# Fitting a nanobody to a strand-rich face of SpoVG

This site on the septation regulator SpoVG, from Eubacteriales, poses a mixed chemical problem. Its strands and loops put hydrophobic side chains beside charged ones and polar backbone groups, so a binder has to cover greasy surface without burying polar atoms unpaired. Every structure and binding effect here comes from prediction, and none from a laboratory test.

Target sequence: MTITDIKIRKLIDEGKVRAVVSVTFDDSLVCHDIRVIAGEQREFIATPSRRTSDGTFIDIVHPINSAFRTFLEESVLKAYHEELDRRSQQQAPGE

Starting nanobody: QVQLQESGGGLVQPGGSLRLSCAASGTPLHYSSTGWYRQAPGKERELVASISPAFETNYAESVEGRFTISRDNVKNTLYLQMNSLKPEDTAMYYCRDNSLYSWGQGTQVTVSS

Computed backbone of the complex, before any changes:
């Protein structure tokens, strides 16, 4: 399974959630609402969850093995930081 | 695979407090939505509290204001702080990983005078 696109849908400057991200797999499947989370010691991602009618949070789309989880997380965090860098360059004075 | 081990249960008087721990191994808890559930004899297992990977929380109405769910990502442990315990809180308490559909073995909480 290959990541074929990552879009940073929203950047958030405060709180624990720092970005909302969409990831496209194999040019065939998009997963929305992947979030970049500011943890105490490092950033990590949260895959989409919802609250059921009985109040339980459940995960809708998620990796089922550690290797893919790590690959997905590293890919999303790289894209997030590239977007932060791009935004700071766009805010530079001039032109 | 995740392995979940609950601890911290016991016998306590009404109005007392307990802190349950759920130590996880095999995978980080923050990868998953997780929760605490309980089952009293003759009853169905019910939600007590749930926490999402992004730290969103939800509680059963019967425990809101008395119980607090939390997750320590460094220790890879899910907690349930139970205050103002009542006899109706008596049950076997289980932690669950809601992404991997894994349950712990449970820890007994008994509230009795």
């Amino acid at each position: 399974m290959t990541i074929t696109d990552i879009k940073i849908r929203k950047l958030i400057d405060e709180g624990k959630v720092r970005a909302v991200v969409s990831v496209t797999f194999d040019d065939s499947l998009v997963c929305h609402d992947i979030r970049v989370i500011a943890g105490e010691q490092r950033e990590f991602i949260a895959t989409p969850s919802r609250r059921t009618s009985d109040g339980t949070f459940i995960d809708i789309v998620h990796p089922i093995n550690s290797a893919f989880r790590t690959f997905l997380e590293e890919s999303v965090l790289k894209a997030y930081h590239e977007e932060l860098d791009r935004r700071s360059q766009q805010q530079a004075p001039g032109e | 695979q995740v392995q979940l081990q609950e601890s911290g249960g016991g016998l306590v008087q009404p109005g007392g407090s307990l802190r349950l721990s759920c130590a996880a191994s095999g995978t980080p808890l923050h990868y998953s939505s997780t929760g605490w559930y309980r089952q009293a004899p003759g009853k169905e297992r019910e939600l007590v509290a749930s926490i999402s990977p992004a730290f969103e929380t939800n509680y059963a109405e019967s425990v809101e204001g008395r119980f607090t769910i939390s997750r320590d990502n460094v220790k890879n442990t899910l907690y349930l702080q139970m205050n103002s315990l009542k006899p109706e809180d008596t049950a076997m308490y289980y932690c669950r990983d809601n992404s991997l559909y894994s349950w712990g073995q449970g820890t007994q909480v008994t509230v009795s005078s």

Numbering is sequential along each chain, with no antibody scheme applied. Each variant is made from, and compared with, the best design so far, the incumbent.

## CDR1 and CDR2 across the target's strands

For S33A, predicted binding goes down. The binder's S33, in CDR1, packs against the target's F57 and I58 and hydrogen-bonds to D59 through both side chain and backbone. Alanine gives up the hydroxyl, a plausible cost beside a carboxylate, though the variant has no reliable pose to check this against.

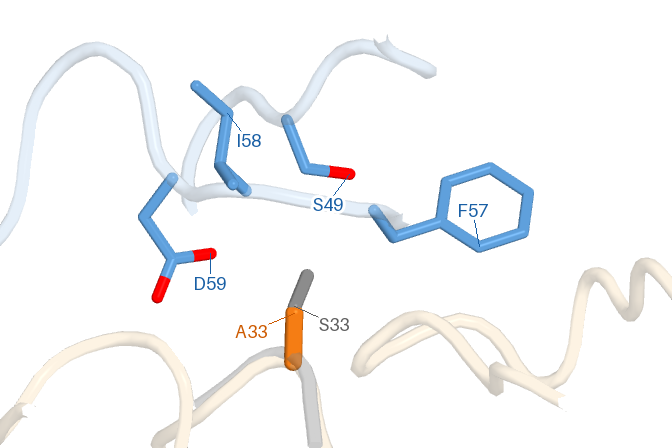
S33A near the target's F57, I58 and D59, with the old side chain gray, the new one orange and target residues blue. Throughout, dashed lines are the polar contacts of just the one model drawn; only those that persist from model to model count as bonds in the text.

The Y31F and P53D variant's predicted affinity sinks far below the incumbent's. The binder's Y31 (CDR1) rests on the target's R69, and its P53 (CDR2) on A46. The model cannot place the variant confidently. Pressing a charge against alanine looks costly, but the lost tyrosine hydroxyl could matter too.

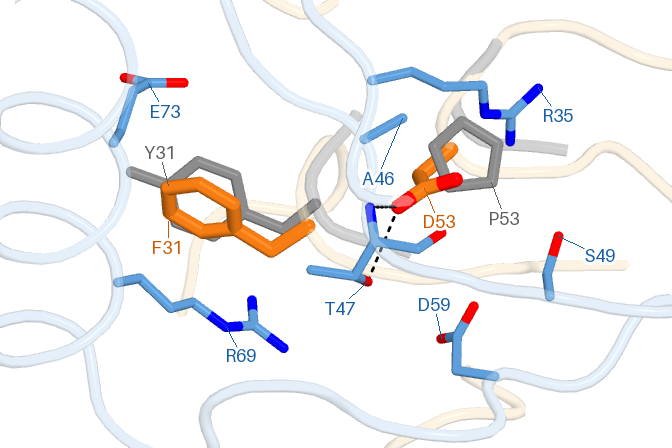
Y31F and P53D, with the target's A46, R69 and nearby residues.

With S33P, the complex is expected to form more readily, making this the new incumbent. Proline loses serine's hydrogen bonds to the target's D59 but packs against F57, I58 and D59. The binder's S50 also switches its hydrogen bond from the target's F57 backbone to that of G55. A compact, rigid ring may repay the lost bonds by filling the space and steadying CDR1.

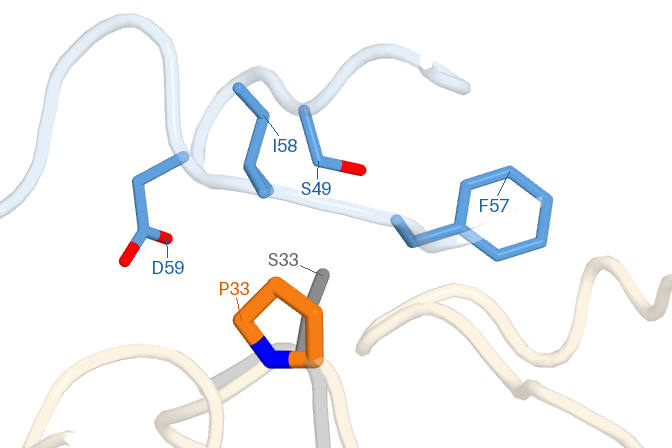
S33P beside the target's F57, I58 and D59.

Combining H30Y and S52R moves predicted binding upward, and both are carried forward. In CDR1, tyrosine keeps histidine's packing on the target's F44 and adds a hydrogen bond to R42. In CDR2, arginine still lies against the target's F57 but also reaches S49, bonding to its side chain and backbone. The binder's S50 returns to the F57 backbone. This variant alone cannot divide the credit.

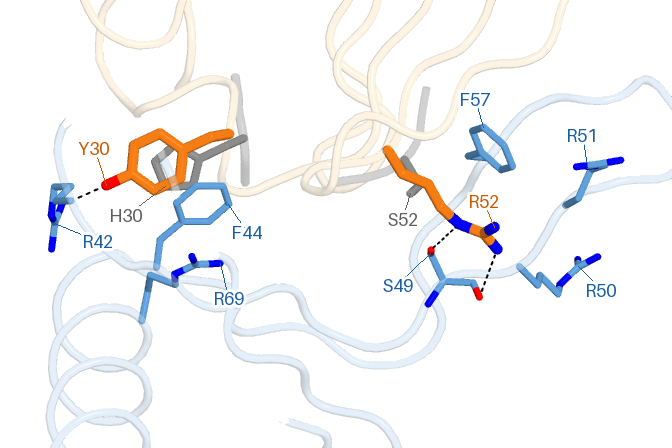
H30Y and S52R, with the target's R42, F44, S49 and F57.

The P28E variant's predicted affinity drops below the incumbent's. The binder's P28, in CDR1, has no steady target contact, and glutamate only grazes the target's R42. Such a marginal encounter of opposite charges may not make up for losing proline's restraint on the loop.

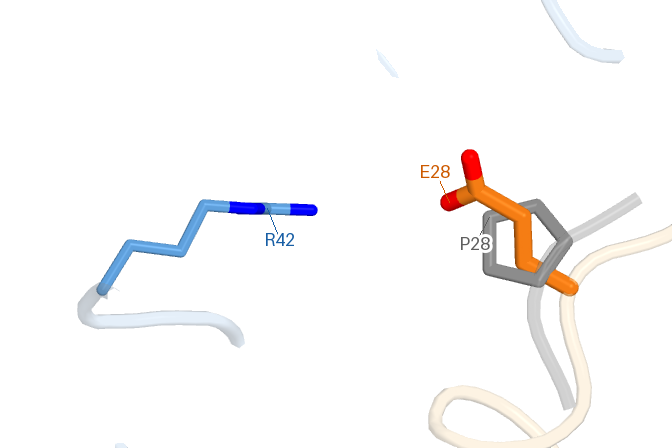
P28E near the target's R42.

## The strand around the target's F57

If the binder takes N98V, the complex is predicted to form much less readily. The binder's N98, in CDR3, hydrogen-bonds to the target's F57 backbone and packs on I58. Valine gives no dependable pose. Its side chain cannot make that bond, which may leave a backbone group without a partner.

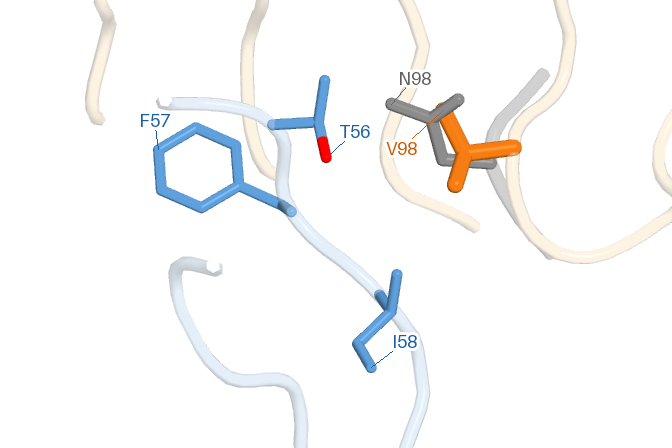
N98V beside the target's T56, F57 and I58.

For P53V with N98Q, predicted binding drops steeply. The incumbent uses these positions to touch the target's A46 and bond to the F57 backbone, and the variant has no trustworthy placement. Glutamine may hold its amide too far out, or valine may disturb CDR2, but the effects cannot be separated.

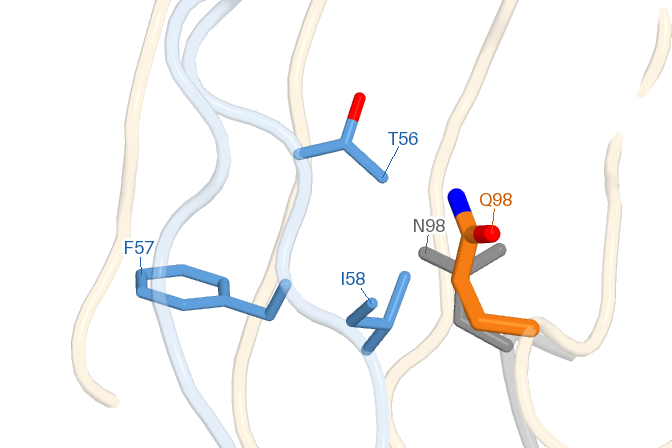
N98Q, with the target's T56, F57 and I58.

The P33N variant's modelled affinity falls well below the incumbent's. Asparagine hydrogen-bonds to the target's D59 and still touches F57, but loses proline's packing on I58 and D59. Close fit seems to matter more here than regaining a polar bond.

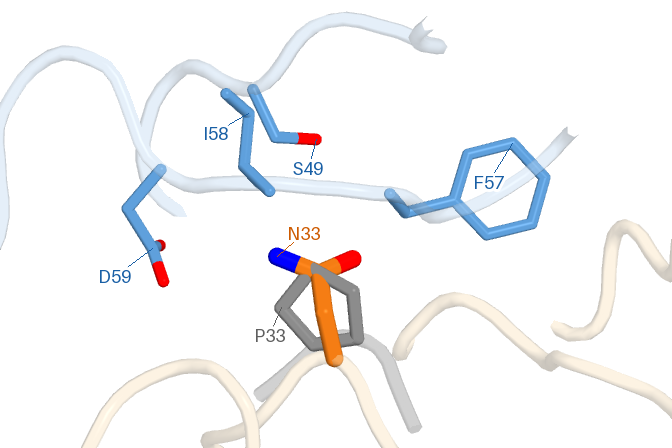
P33N beside the target's F57, I58 and D59.

With E56G, the complex is expected to form far less readily. The binder's E56, in CDR2, packs on the target's F57, while the glycine variant yields no convincing pose. Removing the side chain could both uncover that ring and loosen the loop.

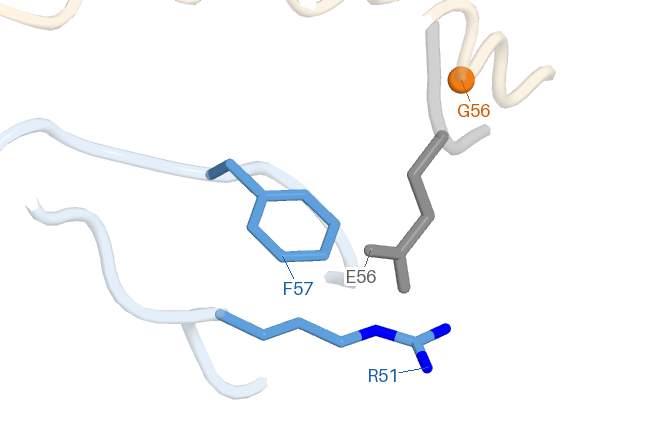
E56G near the target's R51 and F57.

## CDR1 at the target's R42 and F44

Y30Q sends predicted binding downward. Glutamine still packs on the target's F44 but lacks tyrosine's hydrogen bond to R42, and new contacts from the binder's Y31 to the target's E73 do not rescue it. Either the ring or that bond could be what is missed.

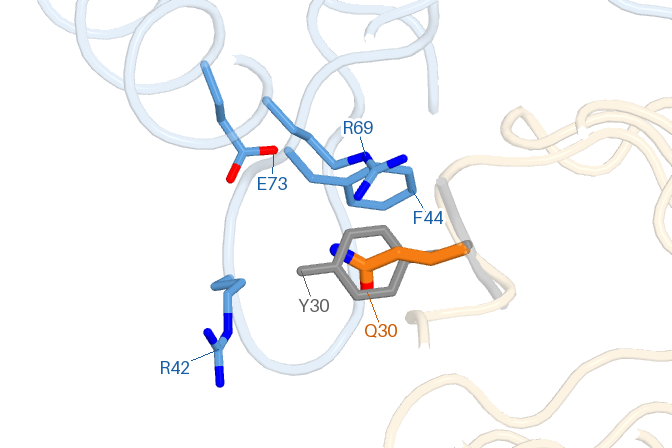
Y30Q, with the target's R42, F44, R69 and E73.

The Y30H variant's computed affinity stays about level with the incumbent's, and tyrosine is retained. Histidine also packs on the target's F44 without bonding to R42, which suggests that glutamine's problem is the missing ring. This reversion also points to S52R as the main source of the earlier paired gain.

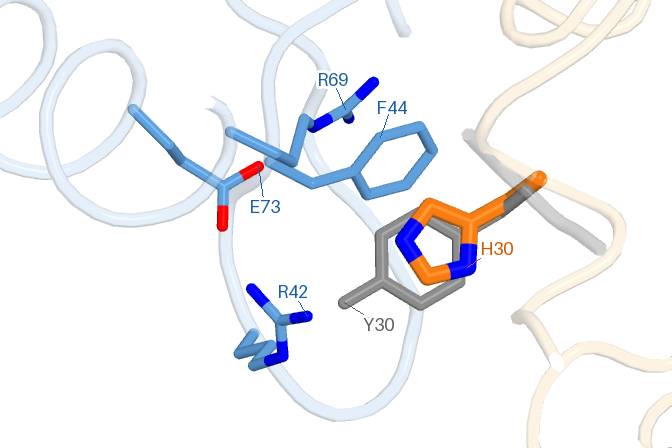
Y30H, with the target's R42, F44, R69 and E73.

## The target's stretch from S49 to I64

If the binder takes both P33W and R52Y, the complex should form much less readily, according to the model. These replace the proline against the target's F57, I58 and D59 and the arginine bonded to S49, and no reliable pose emerges. Tryptophan may be too bulky, and tyrosine may not reproduce arginine's bonds, but neither is tested alone.

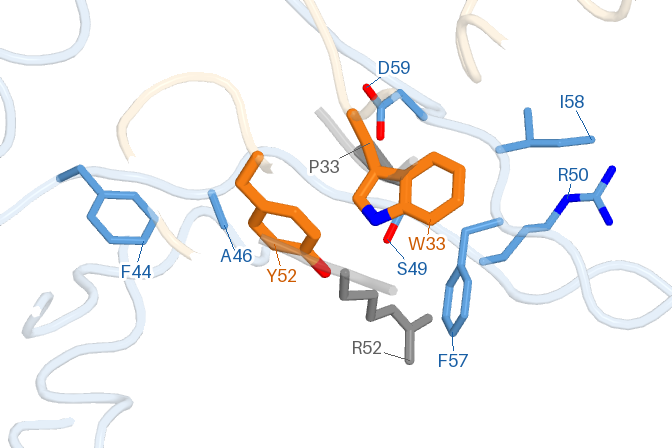
P33W and R52Y, with the target's S49, F57, I58 and D59.

For L100F, predicted binding rises, and this variant becomes the incumbent. The binder's L100, in CDR3, makes no steady contact, whereas phenylalanine packs on the target's loop residues H62 and I64. The binder's N98 also gains a backbone-to-backbone hydrogen bond with the target's D59. The broader ring seems to reach surface that leucine misses, perhaps seating CDR3 against the strand.

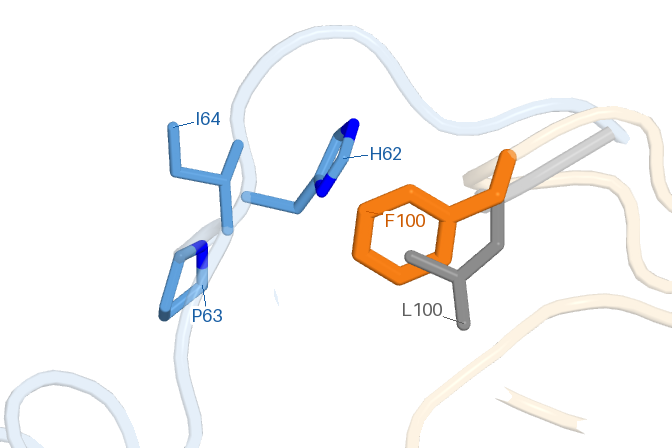
L100F beside the target's H62, P63 and I64.

## The helix contact and the central strands

The Y31L variant's predicted affinity lands far below the incumbent's. Leucine, like tyrosine, packs on the target's helical R69, so the contacts explain little. The binder's S50 shifts from the F57 backbone to G55, but it also does so in the favorable S33P variant. Tyrosine's flat, polar ring may simply suit arginine better than an aliphatic side chain does.

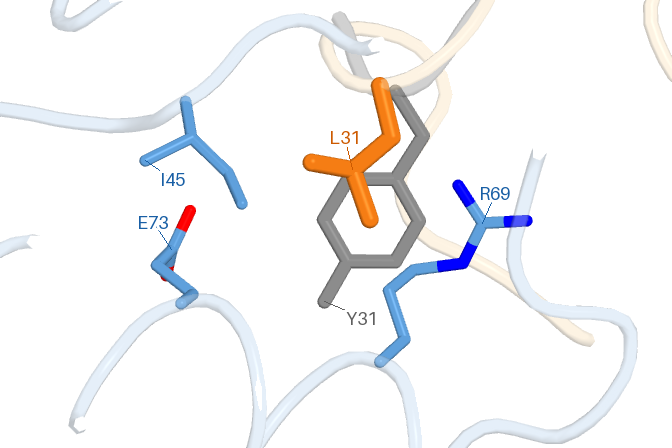
Y31L near the target's I45, R69 and E73.

With R52N, the complex is predicted to form less readily. Asparagine keeps the packing on the target's F57 but loses the hydrogen bonds to S49, and the binder's E56 comes off F57. Like the original serine, asparagine appears too short to link F57 and S49.

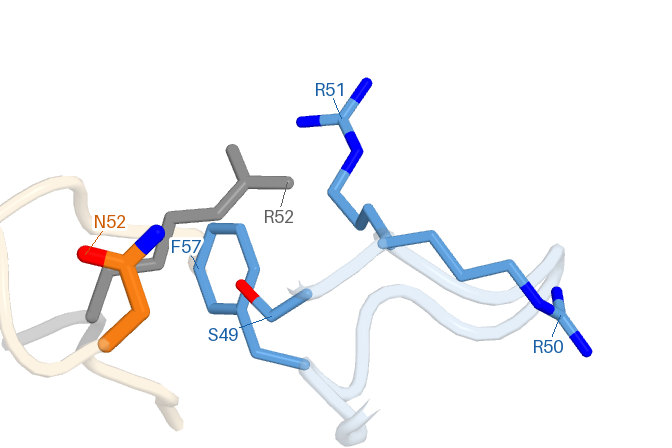
R52N, with the target's S49, R50, R51 and F57.

For P33Y, computed binding falls sharply. Proline's packing on the target's F57, I58 and D59 gives way to a complex the model cannot settle. Crowding is a reasonable inference, since every variant with a residue larger than proline here fares badly.

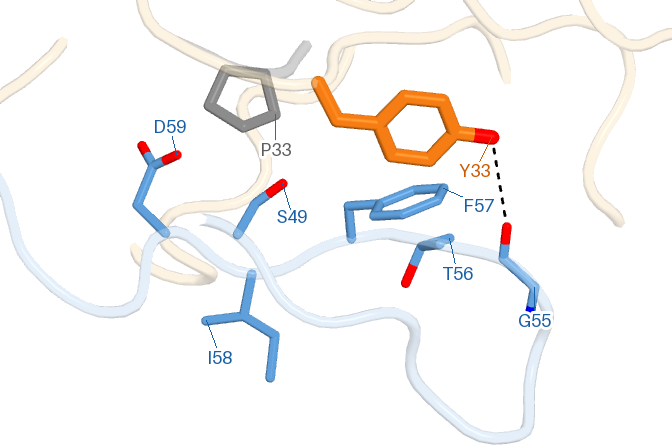
P33Y beside the target's F57, I58 and D59.

## What the predictions favor

The best design carries H30Y, S33P, S52R and L100F. It has a confidently modelled interface and is predicted to bind far better than the starting nanobody.

Final sequence: QVQLQESGGGLVQPGGSLRLSCAASGTPLYYSPTGWYRQAPGKERELVASIRPAFETNYAESVEGRFTISRDNVKNTLYLQMNSLKPEDTAMYYCRDNSFYSWGQGTQVTVSS

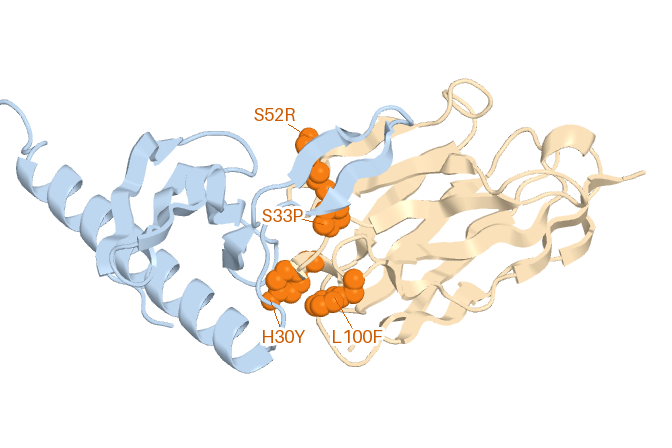
The whole final complex, with the target pale blue, the binder pale orange and the side chains that differ from the start as orange spheres.

The predictions favor a binder built around the target's strand from G55 to D59, with F57 at the center. On the binder, that means a compact proline at 33, a long hydrogen-bonding arginine at 52 to reach the target's S49, and asparagine at 98 to meet the strand's backbone. The binder's E56 is worth keeping against F57. Its P28 is also favored, as is P53, although that one is only changed in pairs.

Around this center, the models prefer rings on the binder: tyrosine or histidine at 30 for the target's F44, tyrosine at 31 for R69, and phenylalanine at 100 for H62 and I64. They disfavor alanine, asparagine or bulky aromatics at 33, short side chains at 52, glycine at 56, valine at 98, and the non-aromatic replacements tried at 30 and 31.